# Fitting a Minibinder to a Bacterial Cupin Domain

An exposed β-sheet that mixes aromatic and charged side chains poses a double problem for a binder, which must cover the rings while leaving nearby polar groups with partners or access to water. The target here, a bacterial cupin type-2 domain-containing protein, presents such a surface, bordered by a loop. All structures and binding effects described below come from computational prediction rather than experiment.

Target sequence: MTHEQNSSRFAGETTAAMNTAELEKQLHNEGFRHTYVWEDGPDRRYSDHTHPVETGHIILEGEMTLTMGGRSTTYRAGERCDGPAGAVHAACMGSAGCRYLIGEK

Starting 93-residue minibinder: GLRIEVKAVLFESEGKLYAKINVAIFDDNNRLIPGSFHHITVKNPTVKKAQKEVVKILKENGHSKKVQKGAKELAKEVMKELLEEQKKKEVLQ

Predicted structure:
Amino acid sequence: MTHEQNSSRFAGETTAAMNTAELEKQLHNEGFRHTYVWEDGPDRRYSDHTHPVETGHIILEGEMTLTMGGRSTTYRAGERCDGPAGAVHAACMGSAGCRYLIGEK
Amino acid sequence: GLRIEVKAVLFESEGKLYAKINVAIFDDNNRLIPGSFHHITVKNPTVKKAQKEVVKILKENGHSKKVQKGAKELAKEVMKELLEEQKKKEVLQ
């Protein structure tokens, strides 16, 4: 999978582009210091892992299924899922991949 | 064989540039090797800094020198592209 640059937004963008800038501001206001957009291709699987800091995820396109504590929930565009620091979780991206905004505390 | 993946993004925080770099290793069945998913944040990134940090985390976590070398070369490729694109955006503004 390739990389994506996180940069300033300019006028002329779509409604989705404007929503992303607002969502990044929202996450910063909630105390997430680092925000960036991440994209994974179809059916990408991340087996159980942890993050050292609290993370917030806002789904922009596609789907993400998060498995934590033995429960799985699928999140779609506009939905949010957060990961407490140190929580063991697994993730699987949908058949169209998943593009999401991440915040890290 | 093993497949090494290096993915990165650039982002700004408090007026400073950062790279978020993920390193992962998959087996022949496209399954993540346990303990091989690493997250690195590099402040004021350069190709050499990113390479150094990728090698450091892989070495600290017991990965072979072959894996370290492969990830180092991938980090170079990814970071060169990202930093070149960042520079083009700055010139065009």

The binder meets the target mainly through its own β-strands, which lie against target His34, Tyr36 and Trp38 and form salt bridges with target Asp40, Arg44 and Glu104. Every mutation is in the binder, and each variant is compared with the parent, the best design up to that point.

## The sheet face and its surroundings

The first variant changes lysine 89 to glutamate in the second helix, where the lysine has no lasting contact with the target. The mutation is predicted to be neutral and is not kept. Glutamate also finds no partner, which probably explains why the charge reversal is tolerated. Contacts appear elsewhere, from binder Glu14 to target Arg33 and from binder Phe26 and Asn30 to target Arg44, without net benefit.

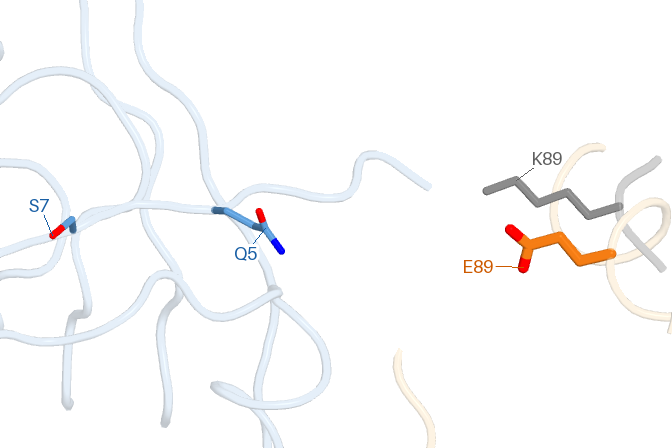
Lysine 89 to glutamate, with the old side chain in gray, the new one in orange, and target Gln5 and Ser7 in blue. Here and below, any dashes link polar atoms that lie close in one sampled model; the discussion ignores those that don't recur across predictions.

In the second strand, binder Lys20 lies against target Tyr36 and forms a salt bridge with target Glu104. Changing lysine 20 to valine is computed to be unfavorable, so the lysine stays. The variant cannot be placed reliably on the target. Lysine offers both a hydrocarbon stem for the ring and a charged tip for the carboxylate, and a short valine presumably cannot fill both roles.

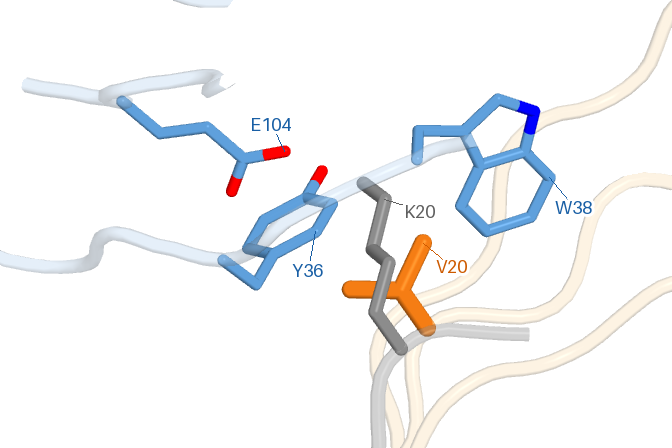
Lysine 20 to valine, with target Tyr36, Trp38 and Glu104.

The mutation of serine 13 to tyrosine replaces a first-strand residue that hydrogen bonds to the backbone of target Arg33. It is predicted to be beneficial, and this variant becomes the parent. In a shifted pose, Tyr13 hydrogen bonds to target Arg33 and rests against both Arg33 and His34, while binder Phe26 meets target Arg44. The likely advantage is that tyrosine adds a broad packing surface while still offering a hydroxyl.

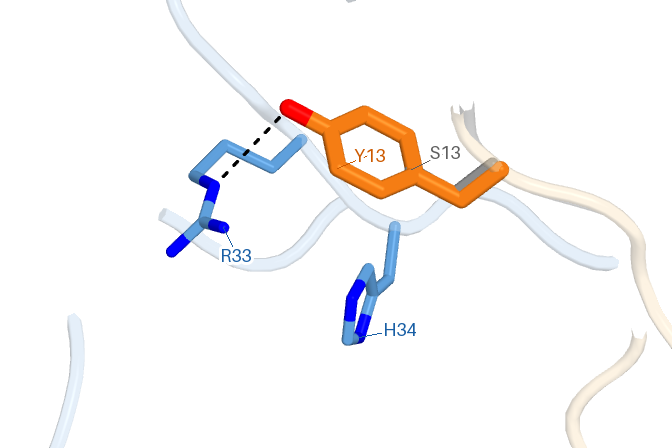
Serine 13 to tyrosine, with target Arg33 and His34.

Binder Thr41, in the third strand, only grazes target His34. Mutating threonine 41 to tryptophan is computed to be strongly unfavorable, and the parent is retained. No dependable model of the complex emerges. One possibility is that the gap beside the histidine is too narrow for an indole ring.

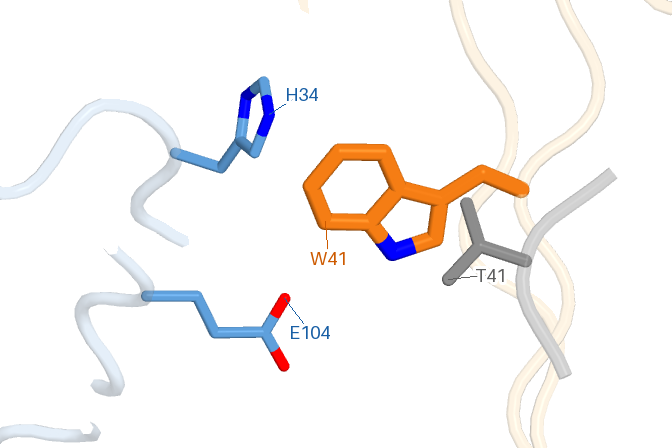
Threonine 41 to tryptophan, with target His34 and Glu104.

Changing valine 9 to isoleucine adds one carbon to a first-strand side chain nestled against target Tyr36 and Trp38. The mutation is predicted to be strongly deleterious and is discarded. The bound arrangement becomes uncertain, so no clash can be identified, but the result suggests that valine already fills the space beside these rings.

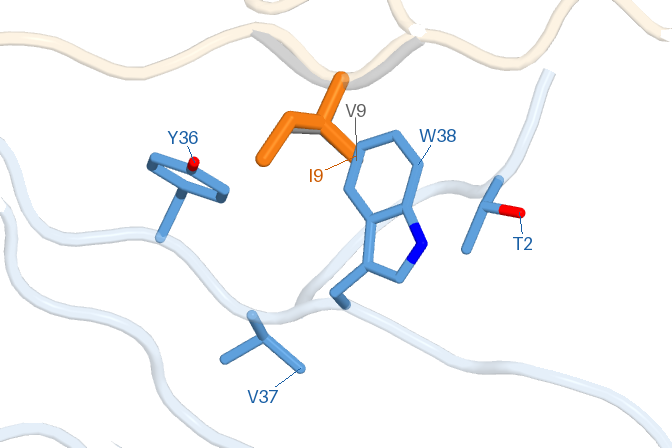
Valine 9 to isoleucine, overlaid on the parent's pose, with target Thr2, Tyr36, Val37 and Trp38.

The neighboring binder residue, Leu10, makes no consistent contact with the target. Changing leucine 10 to methionine is predicted to be neutral, leaving the parent in place. Methionine also stays out of the interface, as expected from the alternation of side chains along a strand. The pose shifts, bringing binder Asn30 to target Pro42 and Arg44 and separating binder Tyr18 from target His34.

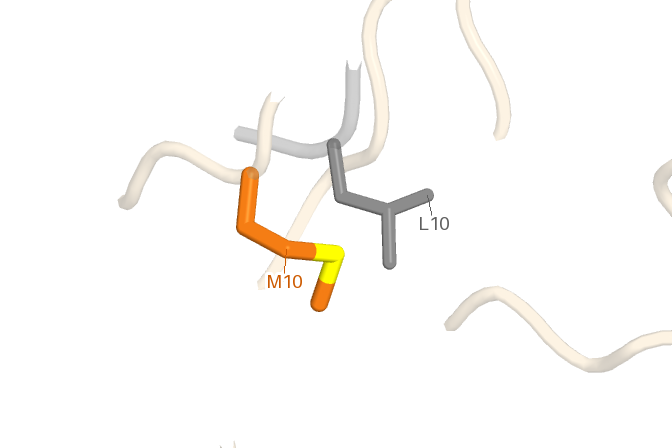
Leucine 10 to methionine, with no target residue near enough to be shown.

In the second helix, the mutation of leucine 82 to tryptophan enlarges another residue that lacks a stable target partner. The computed effect is neutral, and leucine is kept. Tryptophan does not engage the target either. As the binder moves, its Tyr13 loses the hydrogen bond to target Arg33 and its Tyr18 leaves target His34, suggesting that neither contact is indispensable.

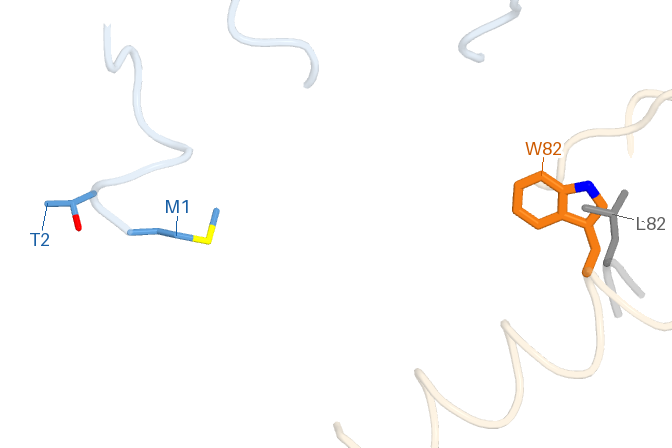
Leucine 82 to tryptophan, with target Met1 and Thr2.

The next variant changes valine 9 to phenylalanine, at the position that touches target Tyr36 and Trp38. This is computed to be highly unfavorable, so valine remains. The variant has no well-defined placement on the target. Aromatic rings often pack well together, but the isoleucine and phenylalanine results both point to a size limit here.

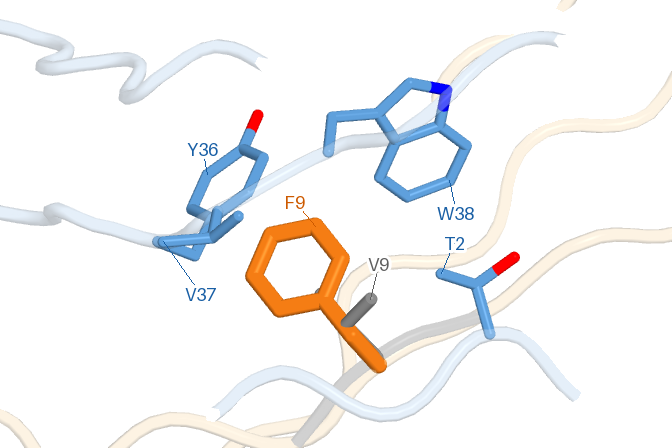
Valine 9 to phenylalanine, overlaid on the parent's pose, with target Thr2, Tyr36, Val37 and Trp38.

## The second strand and second helix

Binder Asn22 sits in the second strand against target Trp38. Lengthening asparagine 22 to glutamine is predicted to be beneficial, and the mutation joins Tyr13 in the parent. Gln22 preserves the tryptophan contact and adds a hydrogen bond to target Tyr46, while a shift in pose brings binder Phe37 against target His51. The extra methylene probably lets the amide reach a partner beyond the range of asparagine.

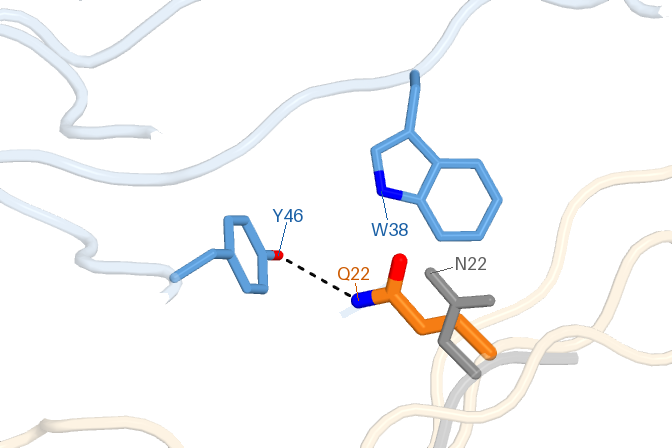
Asparagine 22 to glutamine, with target Trp38 and Tyr46.

The mutation of lysine 20 to valine is now made in this parent, where the lysine still contacts target Tyr36 and Glu104. It is computed to be strongly unfavorable and is not adopted. Valine keeps the Tyr36 contact in an altered pose, but the salt bridge is gone. New hydrogen bonds from binder His39 to target Tyr36 and Glu104 evidently do not compensate. The results in both parents suggest that the charge pair matters.

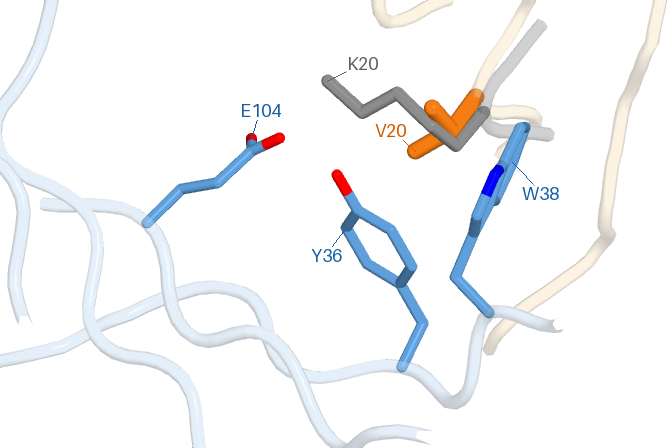
Lysine 20 to valine, shown beside target Tyr36, Trp38 and Glu104.

On the same strand, binder Tyr18 leans against target His34. Changing tyrosine 18 to glutamate is predicted to be deleterious, and tyrosine is retained. Glutamate makes only a glancing contact with the histidine. Reduced packing may contribute, but this contact also disappears in neutral variants, so the added charge or an effect on the binder's own sheet may share responsibility.

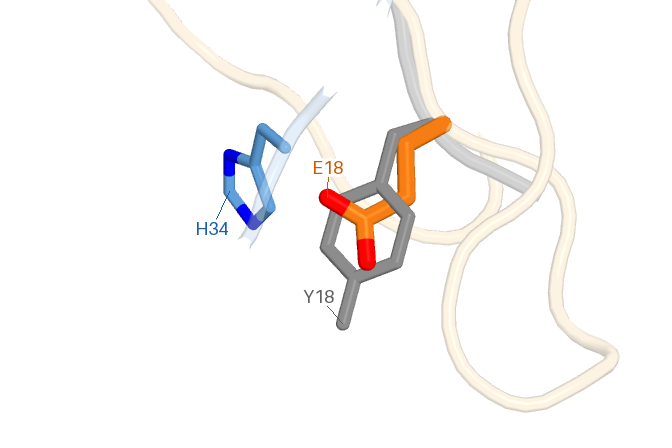
Tyrosine 18 to glutamate, with target His34.

Changing valine 78 to lysine puts a charge at a second-helix position with no persistent target contact. The predicted effect is neutral, and the parent stands. Lysine gains no partner, and binder Phe37 slips away from target His51 as the pose adjusts. Like the other helix positions sampled, this one seems to contribute little to recognition.

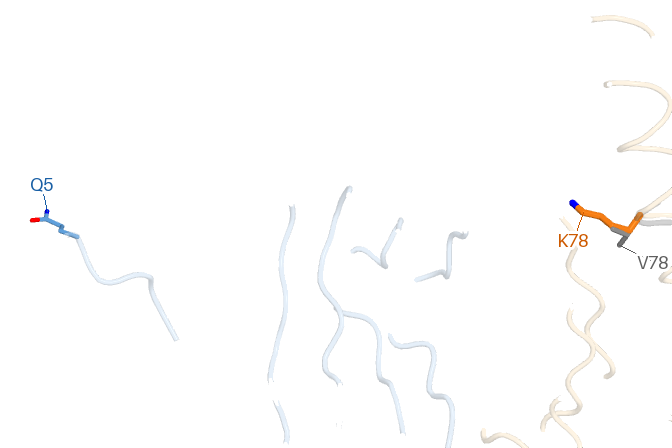
Valine 78 to lysine, with target Gln5.

## The loop beside target Tyr46

Binder Phe37 lies in a loop and contacts target Tyr46, His49 and His51. The mutation of phenylalanine 37 to glutamate is predicted to be neutral and is not carried forward. Glutamate touches only Tyr46. The binder repositions, so that its Gln22 hydrogen bonds to target Arg44 and its Leu74 meets target Met1, while its Phe26 and like-charged Arg3 move away from Arg44. These gains and losses may roughly cancel.

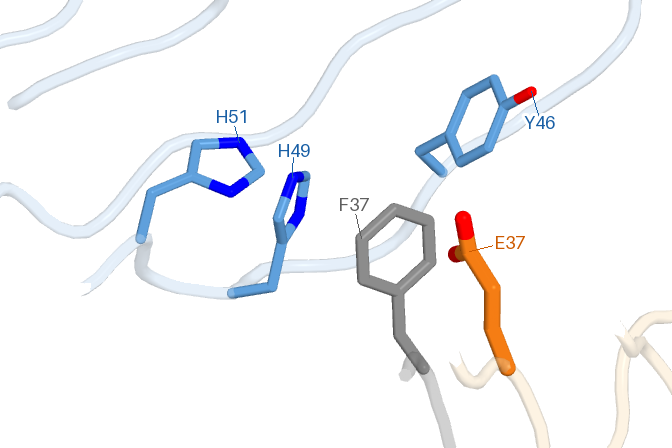
Phenylalanine 37 to glutamate, with target Tyr46, His49 and His51.

Changing phenylalanine 37 to leucine replaces the ring beside those same target residues with a branched aliphatic group. This variant is computed to be favorable and becomes the parent. The pose shifts, and Leu37 rests on target His49 alone. The contacts do not explain the gain, although a smaller nonpolar residue might let the loop settle more comfortably. Neither variant at this position indicates a need for an aromatic ring.

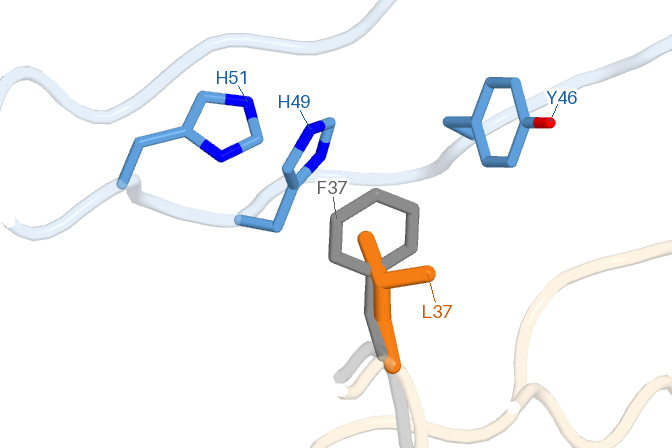
Phenylalanine 37 to leucine, with target Tyr46, His49 and His51.

Another loop residue, binder Leu32, hydrogen bonds through its backbone to target Ser47. Mutating leucine 32 to aspartate is predicted to be strongly beneficial, and the change enters the parent. Asp32 keeps that bond, and its side chain now hydrogen bonds to both the hydroxyl and the backbone of Ser47. It also fits against target Tyr46 and Ser47 and pairs backbone to backbone with target Arg45.

Nearby, the backbone of binder Asn29 gains a hydrogen bond to target Arg45, and binder Asn30 bonds to target Arg44 and the backbone of Pro42. A short polar side chain probably anchors the loop in a way that leucine cannot, bringing its neighbors into register.

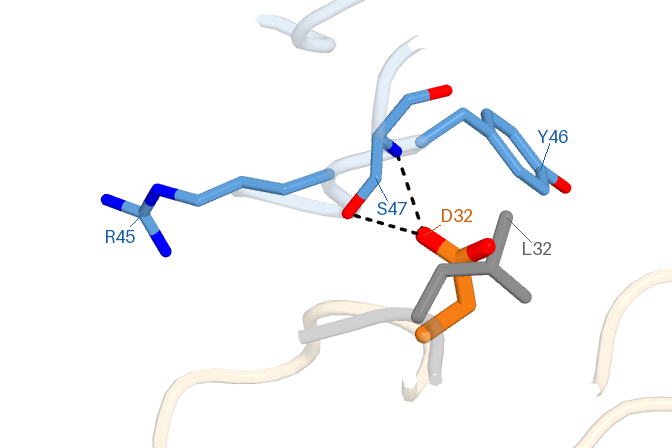
Leucine 32 to aspartate, with target Arg45, Tyr46 and Ser47.

Changing aspartate 32 to threonine removes the charge from this contact with target Arg45, Tyr46 and Ser47. The mutation is predicted to be neutral, so aspartate stays. Threonine preserves the hydrogen bonds and the Tyr46 contact, although it no longer packs against Ser47. Elsewhere, binder Phe26 leaves target Tyr46, and binder Lys7 moves away from the like charge of target Arg44. Hydrogen bonding from a compact side chain thus appears to matter more here than negative charge.

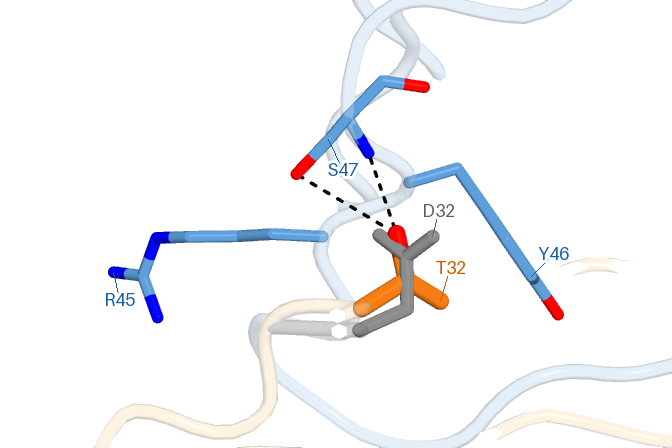
Aspartate 32 to threonine, with target Arg45, Tyr46 and Ser47.

## The interface as a whole

The best design of the series combines serine 13 to tyrosine, asparagine 22 to glutamine, phenylalanine 37 to leucine and leucine 32 to aspartate. It is computed to be far more favorable than the starting design, and its interface is predicted with confidence.

Final sequence: GLRIEVKAVLFEYEGKLYAKIQVAIFDDNNRDIPGSLHHITVKNPTVKKAQKEVVKILKENGHSKKVQKGAKELAKEVMKELLEEQKKKEVLQ

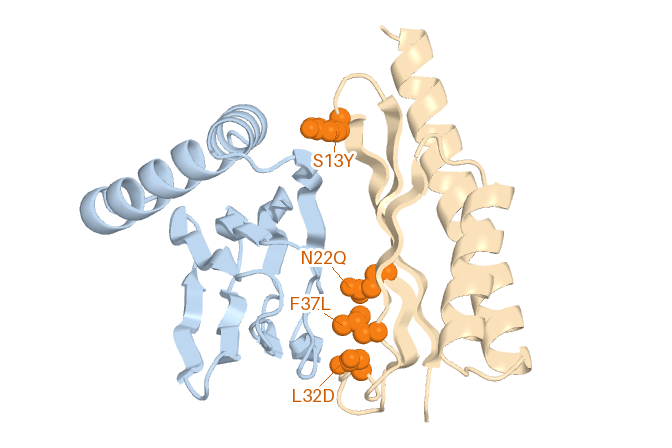
The final complex, with the target in pale blue, the binder in pale orange and the side chains that differ from the start as orange spheres.

The predictions favor a binder whose sheet fits closely over the target's aromatic residues. Binder position 9 calls for a small nonpolar side chain, valine, against target Tyr36 and Trp38. Tyrosines at binder positions 13 and 18 suit the surface around target His34. A lysine at binder position 20 reaches target Glu104, and a glutamine at position 22 spans target Trp38 and Tyr46. Binder Glu5 and Lys7 supply further salt bridges and Phe11 adds packing, although no variant tests their importance.

In the binder's loop, the predictions favor a short hydrogen-bonding residue at position 32, either aspartate or threonine, facing target Ser47. Leucine is preferred at position 37, where it meets target Tyr46 and His49 in the final model. The helix mutations sampled make little difference. The changes to avoid, by these predictions, are a larger side chain at binder position 9, tryptophan at 41, glutamate at 18 and loss of the salt-bridging lysine at 20.